The target is H/ACA ribonucleoprotein complex subunit 2 from Nosematidae, a component of the particle that converts uridine to pseudouridine in RNA. The sequence used here may be a single domain of the protein.

Target sequence: MEDGKYTPVGQEKNKKILEFITQMSKSKNVRKGVNETTKCINKGTAKLVVIAVDSEPQEITYSLPILCEDKGVPFIHIKSKIALGKSCFVERPVIACCINVLKDKEGLRIEDRIREIIN

Starting binder, a 94-residue minibinder: EDRFTKFLKAFRKKYRKILRRLSLMRAAMIRTILAIFARYQRARQNINNDDNDNDDDRRRARRLERIIRRILRRLLRRGDRELRRLYREFFPDD

Backbone model:
Amino acid sequence: MEDGKYTPVGQEKNKKILEFITQMSKSKNVRKGVNETTKCINKGTAKLVVIAVDSEPQEITYSLPILCEDKGVPFIHIKSKIALGKSCFVERPVIACCINVLKDKEGLRIEDRIREIIN
Amino acid sequence: EDRFTKFLKAFRKKYRKILRRLSLMRAAMIRTILAIFARYQRARQNINNDDNDNDDDRRRARRLERIIRRILRRLLRRGDRELRRLYREFFPDD
């Protein structure tokens, strides 16, 4: 693998991830953007990081896997920044976002759903 | 302290204060370098410590350096005169 470059998940899992992000956006559990995602990883509130492989330049997302590895945060690459933007309910591309949950009972259920989707 | 670390410290000092005045794309690339540099410094510090994971930290530092250099090359090709001048100060033979 080239340094910093990742292969996106297959088409079926890509759909499942986008649908999950749509649901999480409706419940206001998503932070979007590389800067916001970075903040969530560093604070320890990010429970899943989603990265689109088609950013231009690609390299502006390369810090996120490094940060996630350091903090033990799961991350997934998906195909399209436009599709991710739609799942985040914005009219522009989104190249990265994270599931940012509170430390309450609902947050624990979201973590369980993340484990099921990753598997 | 190696020359690449010295360069990145100077790079950080020069660009951290002006990020808000740069184009969005250029600012994003510089932020990415700075985020990775923080991890690079930590890996380098661990190499200097007397612990059992020096080979893993050396491998990580080399990986992080390669990523930083890839982003830096893209910035240099985009014609930033101040960045080229700074780079040449530390790497005159390149």
């Amino acid at each position: 693998m080239e340094d910093g470059k990742y292969t996106p998940v297959g088409q079926e899992k890509n759909k499942k991830i986008l649908e999950f992000i749509t649901q999480m956006s409706k419940s206001k559990n998503v932070r979007k953007g590389v800067n916001e995602t970075t903040k969530c990883i560093n604070k320890g509130t990010a429970k899943l990081v989603v990265i689109a492989v088609d950013s231009e330049p690609q390299e502006i997302t390369y810090s996120l896997p490094i940060l996630c590895e350091d903090k033990g945060v799961p991350f997934i690459h998906i195909k399209s920044k436009i599709a991710l933007g739609k799942s985040c309910f914005v009219e522009r591309p989104v190249i990265a976002c994270c599931i940012n949950v509170l430390k309450d009972k609902e947050g624990l259920r979201i973590e369980d759903r993340i484990r099921e989707i990753i598997n | 302290e190696d020359r690449f670390t010295k360069f990145l410290k100077a790079f950080r000092k020069k660009y951290r204060k002006i990020l808000r005045r740069l184009s969005l794309m250029r600012a994003a690339m510089i932020r990415t370098i700075l985020a990775i540099f923080a991890r690079y410094q930590r890996a380098r510090q661990n190499i200097n410590n007397d612990d059992n994971d020096n080979d893993d930290d050396r491998r990580r530092a080399r990986r992080l350096e390669r990523i930083i250099r890839r982003i830096l090359r893209r910035l240099l090709r985009r014609g930033d005169r101040e960045l080229r001048r700074l780079y040449r100060e530390f790497f005159p033979d390149d």

The site centers on a helical stretch of the target from Q58 to K71, with the loop residue P57 just before it and D3 and Y6 nearby. It mixes nonpolar side chains (P57, I60, I66, L67) with acidic ones (D3, E59, E69, D70), and the binder faces it with helices 2 and 3. All structures and binding effects described here are computed, not measured. Each mutant is made from the running best, initially the starting binder, and compared with it.

## Mutant 1: T32->M

The short version for T32->M: likely much worse binding. In binder helix 2, T32 rests against the target's I60 and hydrogen-bonds to its backbone. Methionine reaches further, touching target E59, I60, T61 and S63, but has no hydroxyl to make that bond. The wider contact apparently cannot replace a small, well-placed polar group, so T32 stays.

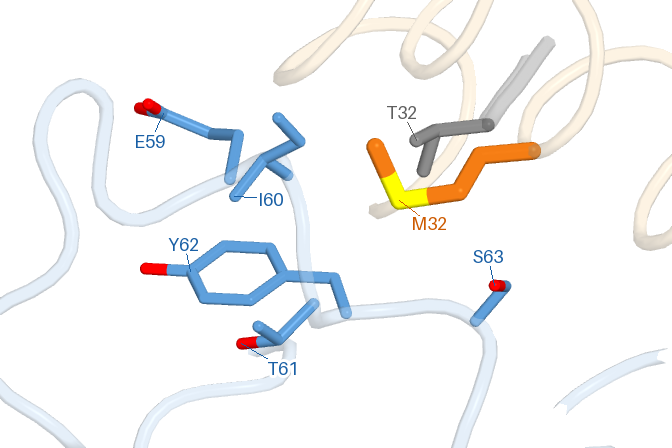
Binder T32->M beside target E59, I60, T61, Y62 and S63, with the old side chain in gray, the new one in orange and target residues in blue. Only one of the repeated predictions is pictured each time, with dashes for its possible hydrogen bonds; the text goes by what most predictions agree on, which may be fewer bonds.

## Mutant 2: A28->V and L64->A

Flagging A28->V with L64->A: probably far looser than the running best. In helix 2, V28 touches the target's I60 as alanine does. In helix 3, A64 is too short to keep the leucine's contact with target I66. Binder T32 also loses its hydrogen bond to the I60 backbone. Crowding at 28, a gap at 64 or both could be responsible, and neither substitution is kept.

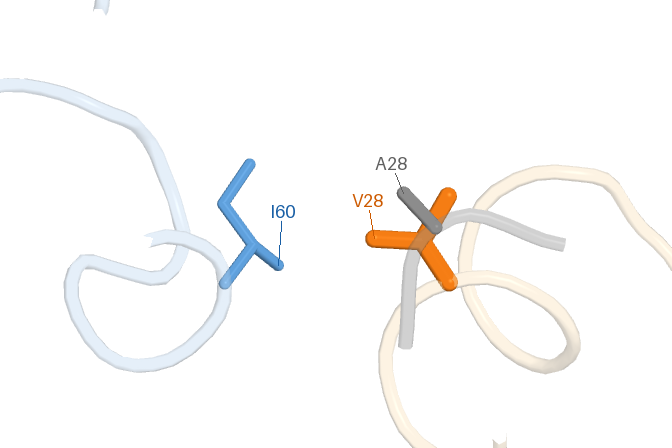
Binder A28->V next to target I60.

## Mutant 3: R66->K and R70->E

Given R66->K and R70->E, the mutant is expected to fall far short of the running best in binding the target. Both positions lie in binder helix 3. R66 forms a salt bridge with target D3, which lysine does not maintain. R70 pairs with target E2 and E59 and both leans on and hydrogen-bonds to Y62, whereas E70 keeps only a contact with E59, placing acid beside acid. Repulsion and lost charge pairing are plausible causes, but their shares cannot be separated. Both arginines remain.

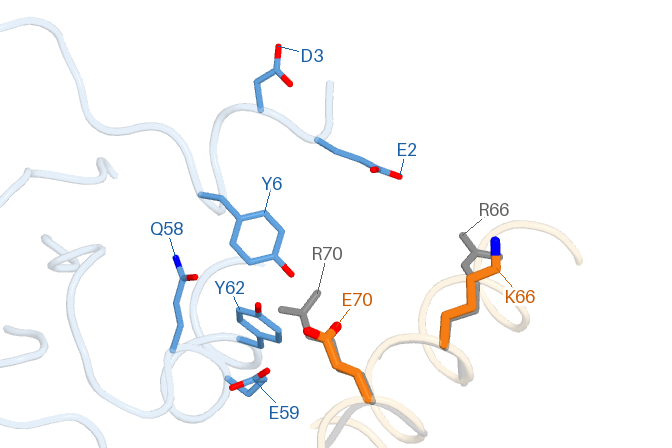
Binder R70->E and R66->K with target E2, D3, Y6, Q58, E59 and Y62.

## Mutant 4: R63->N

R63->N appears, in the model, to impair binding. From binder helix 3, R63 makes a salt bridge to the target's E69. Asparagine is shorter and neutral, and finds no lasting partner on the target. With no other contact changing, the missing charge pair is the likeliest explanation, and R63 is retained.

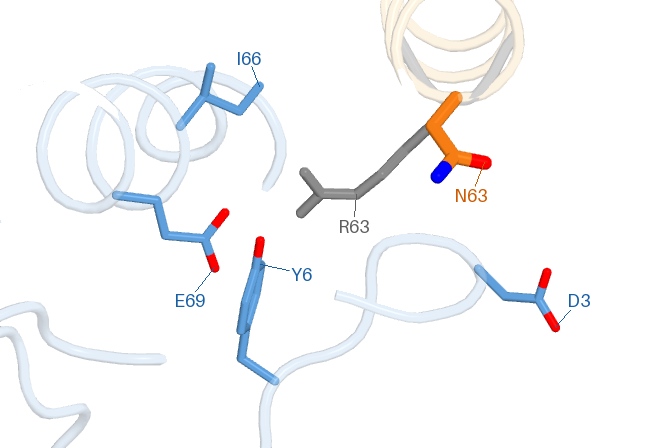
Binder R63->N with target D3, Y6, I66 and E69.

## Mutant 5: R74->Y

R74->Y is predicted to weaken binding. Further along binder helix 3, R74 lies against target P57 and E59 and forms a salt bridge with the latter. Tyrosine preserves the P57 contact but lets go of E59. Binder M29 and T32 pick up contacts with target I60 and S63, respectively, without making up the difference. This suggests that the arginine's charge matters as well as its bulk, and it stays.

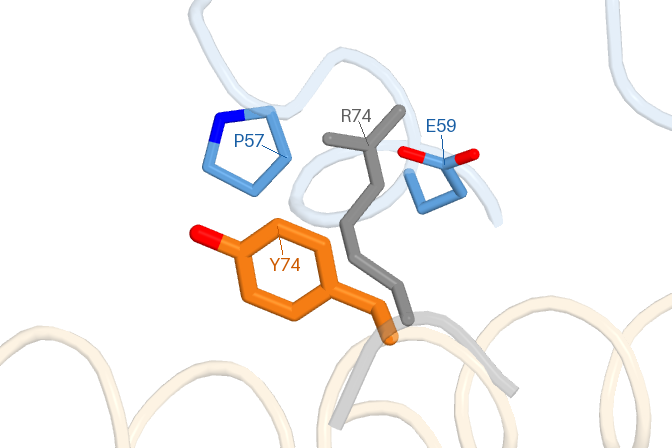
Binder R74->Y beside target P57 and E59.

## Mutant 6: A28->E

Should A28->E be made, recognition of the target is expected to deteriorate sharply. Glutamate still touches the target's I60, but it brings a longer, charged side chain to a nonpolar spot. The effects spread along the interface: binder I36 and R39 lose contact with target I66, and binder R66 loses its salt bridge to D3. A poor fit at 28 may be disturbing how the helices sit. Alanine is kept.

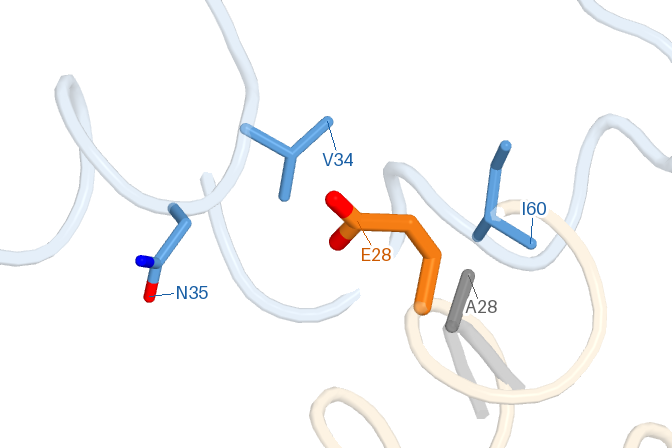
Binder A28->E with target V34, N35 and I60.

## Mutant 7: R31->G and R63->V

The short version for R31->G with R63->V: likely much worse binding. The mutant cannot be placed reliably on the target, so its contacts are unknown. In the running best, R31 of helix 2 only grazes target N35, while R63 pairs with E69. Valine cannot form that salt bridge, and glycine tends to destabilize helices. Either could contribute, and both substitutions are dropped.

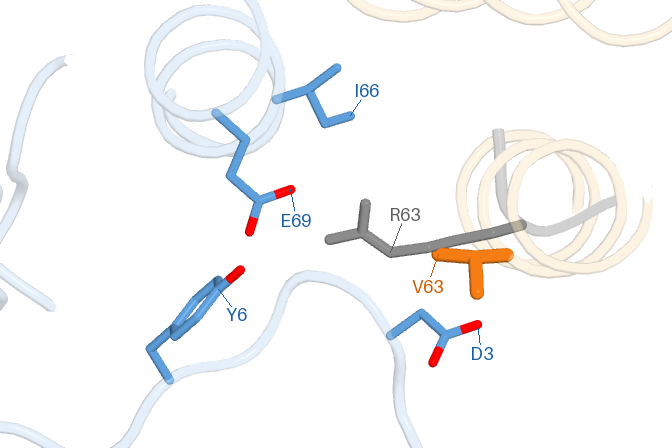
Binder R63->V with target D3, Y6, I66 and E69.

## Mutant 8: I36->F and R74->K

Flagging I36->F with R74->K: probably far looser than the running best. Here too, the model gives no trustworthy arrangement of the complex. In binder helix 2, I36 normally nestles against target S63 and I66, where a phenyl ring may not fit. Lysine at 74 keeps the positive charge but might not reproduce arginine's contacts with P57 and E59. These remain conjectures, and the running best is unchanged.

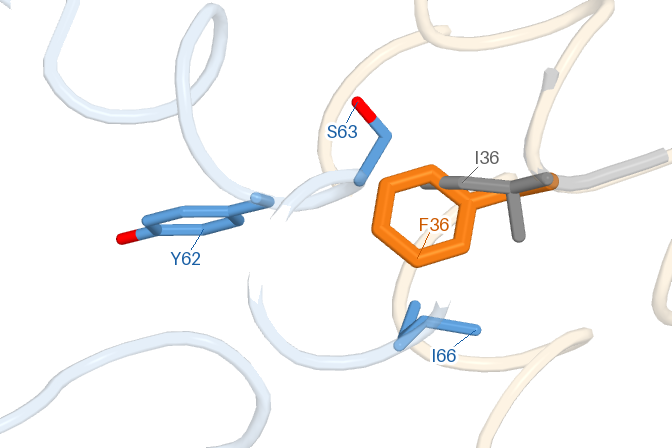
Binder I36->F, with the mutant laid onto the earlier design's pose, near target Y62, S63 and I66.

## Mutant 9: R63->E

Given R63->E, the mutant is expected to fall short of the running best. Reversing the charge swaps a salt bridge with target E69 for one with target K5. Binder R60 takes over the pairing with E69 but also comes close to the positive K5. Meanwhile, binder R66 and I67 both lose hold of target D3, and I67 touches M1 instead. As with asparagine, removing R63 is costly, and the new pairings do not seem to compensate. R63 stays.

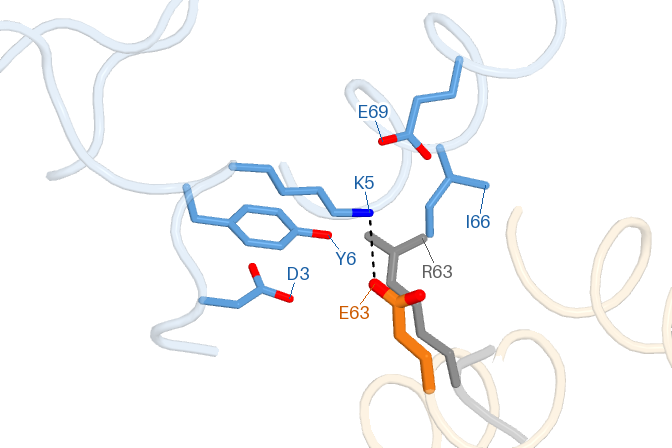
Binder R63->E with target D3, K5, Y6, I66 and E69.

## Mutant 10: R70->G

R70->G appears to have essentially no effect on predicted binding. Glycine gives up all of the arginine's interactions with target E2, E59 and Y62, while binder I36 gains a contact with Y62. The contacts do not readily explain so mild an outcome. It does suggest that the loss in mutant 3 stems from the added acid, from R66->K or from both, more than from the absence of R70. With no gain on offer, the arginine is retained.

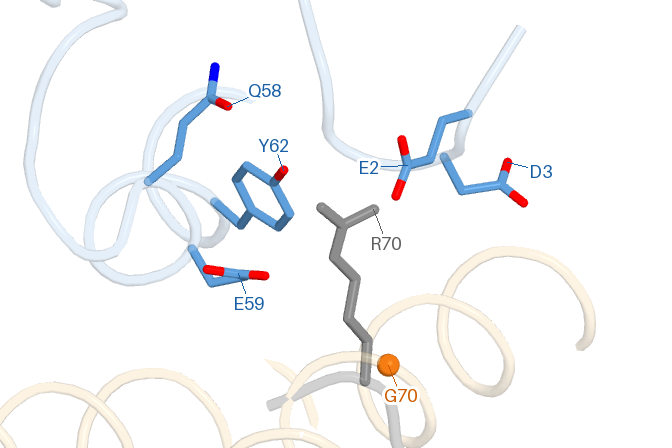
Binder R70->G with target E2, D3, Q58, E59 and Y62.

## Mutant 11: I36->G and R70->W

Together, I36->G and R70->W are predicted to weaken binding greatly. G36 leaves target S63 and scarcely reaches I66, while W70 lies against target Y6 and Y62 with no salt bridges. The binder shifts on the target: A28 leaves I60, T32 loses its bond to the I60 backbone, and M29 moves from P57 to E59 and Y62. Since position 70 tolerates losing its side chain, the hollow at 36 and the bulk of tryptophan are the likelier causes. Neither substitution is kept.

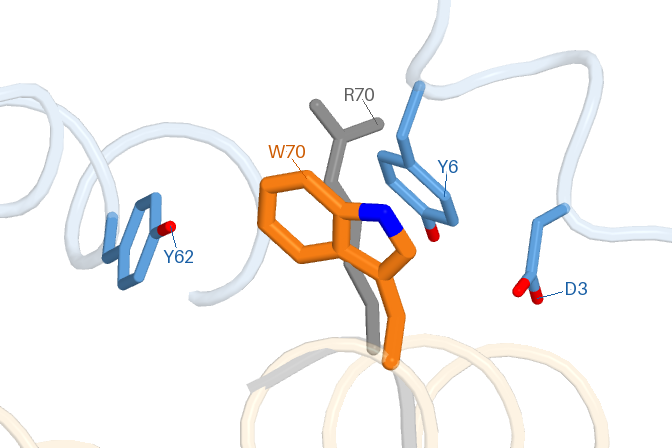
Binder R70->W, with the old binder laid onto the new pose, near target D3, Y6 and Y62.

## Mutant 12: I36->L

Should I36->L be made, recognition of the target is predicted to deteriorate. Leucine has the same atoms as isoleucine but branches one carbon further from the backbone. It keeps the contact with target S63 and loses the one with I66. Shape, and not just hydrophobicity, therefore seems to matter here, and I36 remains.

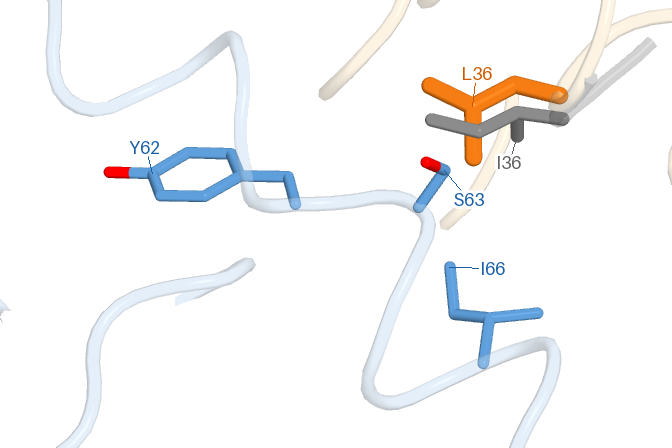
Binder I36->L with target Y62, S63 and I66.

## Mutant 13: L64->I

The short version for L64->I: likely better binding. Both side chains touch the target's I66, and the differences show up around them. Binder I67 now also reaches I66, and T32 gains contact with S63. Binder R39 leaves I66 and comes near the like-charged K71. Isoleucine's branching may let helix 3 settle more snugly against I66. This mutant becomes the running best.

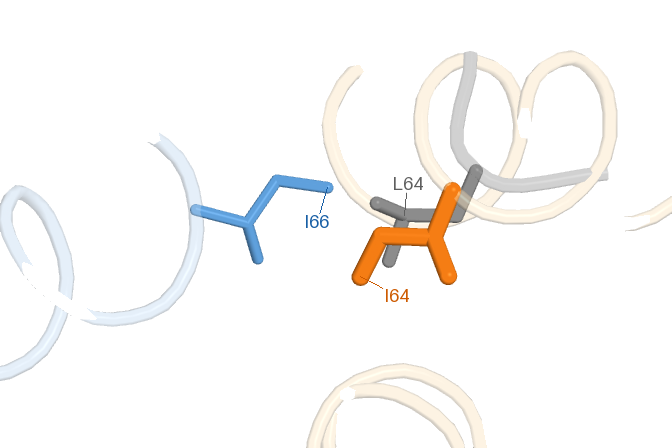
Binder L64->I against target I66.

## Mutant 14: R39->Q

Flagging R39->Q: probably indistinguishable from the running best. In binder helix 2, R39 hydrogen-bonds to target N42, rests on L67 and D70, and forms a salt bridge with D70, but it also sits near the positive K71. Glutamine simply lies against I66 and D70. Losing the attractions may be offset by relieving the repulsion and adding the I66 contact. The running best keeps R39.

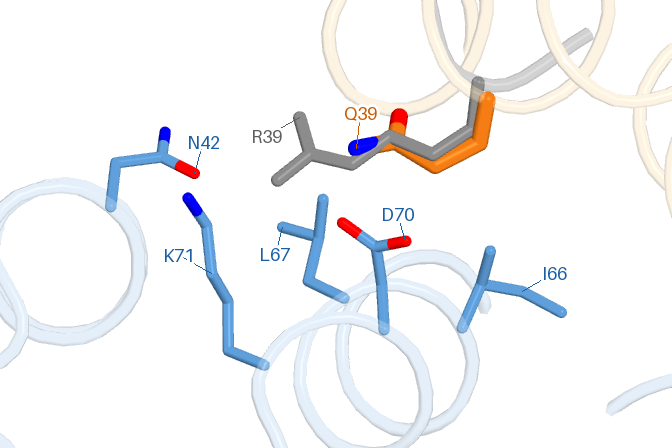
Binder R39->Q with target N42, I66, L67, D70 and K71.

## Mutant 15: M25->T and M29->L

Given M25->T and M29->L, the mutant is expected to surpass the running best. Both methionines, in binder helix 2, touch the target's P57. T25 and L29 preserve those contacts, and L29 adds one with I60. Shorter, less flexible side chains may suit this nonpolar patch, though neither substitution is tested alone. Binder R70 loses its salt bridge to target E2, consistent with its being dispensable. Both substitutions join L64->I in the running best.

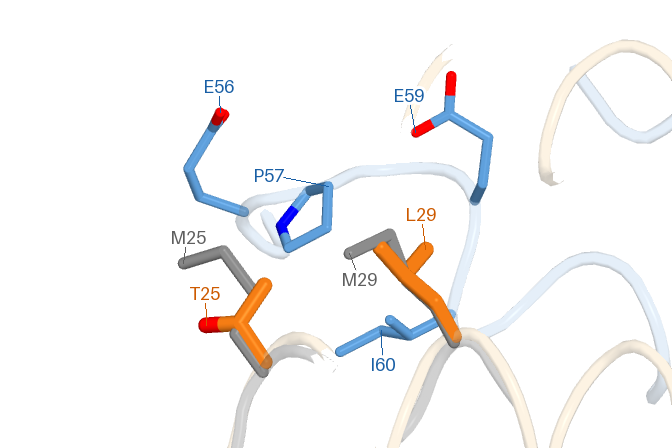
Binder M29->L and M25->T with target E56, P57, E59 and I60.

## Mutant 16: A28->Q

A28->Q appears to impair predicted binding severely. Alanine sits against the target's I60, but with glutamine in its place no dependable complex emerges. Glutamine is about the size of glutamate and uncharged, so charge alone is unlikely to explain mutant 6. Limited room at position 28 would fit both results, as well as the double mutant containing valine. A28 is kept.

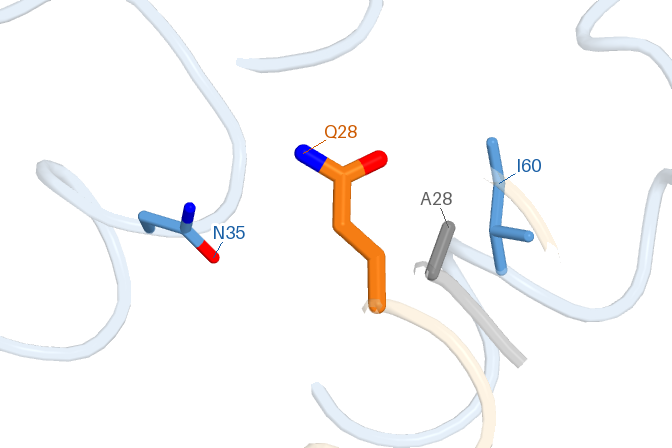
Binder A28->Q, with the mutant laid onto the earlier design's pose, near target N35 and I60.

## What the target asks of a binder

The best design overall is mutant 15, carrying M25->T, M29->L and L64->I. It is predicted to bind far better than the starting binder, and its interface is modelled with confidence.

Final sequence: EDRFTKFLKAFRKKYRKILRRLSLTRAALIRTILAIFARYQRARQNINNDDNDNDDDRRRARRIERIIRRILRRLLRRGDRELRRLYREFFPDD

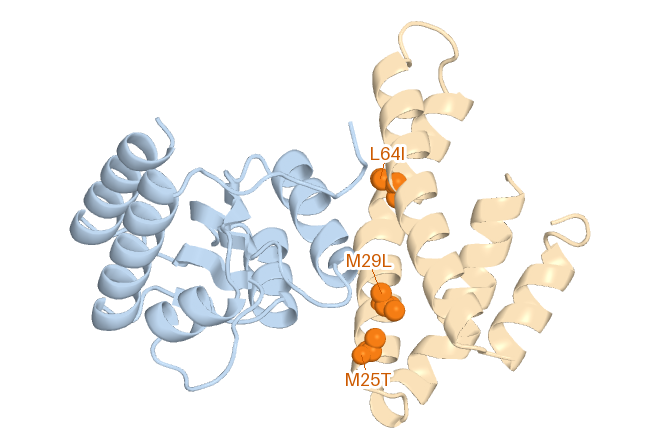
The final complex, with the target in pale blue, the binder in pale orange and the side chains that differ from the start as orange spheres.

The predictions favor a close fit over two nonpolar patches. Around target P57 and I60, that means a tiny alanine at binder position 28, a threonine at 32 that can hydrogen-bond to the I60 backbone, and the compact pairing of T25 and L29. Around target I66, isoleucine is preferred to leucine at both 36 and 64, with binder I67 alongside.

They also favor long, positive side chains facing particular acids: binder R63 opposite target E69, and R74 opposite E59. Binder R66 pairs with D3, although its contribution is never isolated. Positions 39 and 70 look more forgiving despite their salt bridges, accepting glutamine and glycine, respectively.

The substitutions to avoid, on these predictions, are those that enlarge position 28, trade away the hydroxyl at 32, reshape 36, or remove the positive charge at 63 or 74. An acid at 70, next to target E59, is also suspect, though it is tried only alongside another substitution.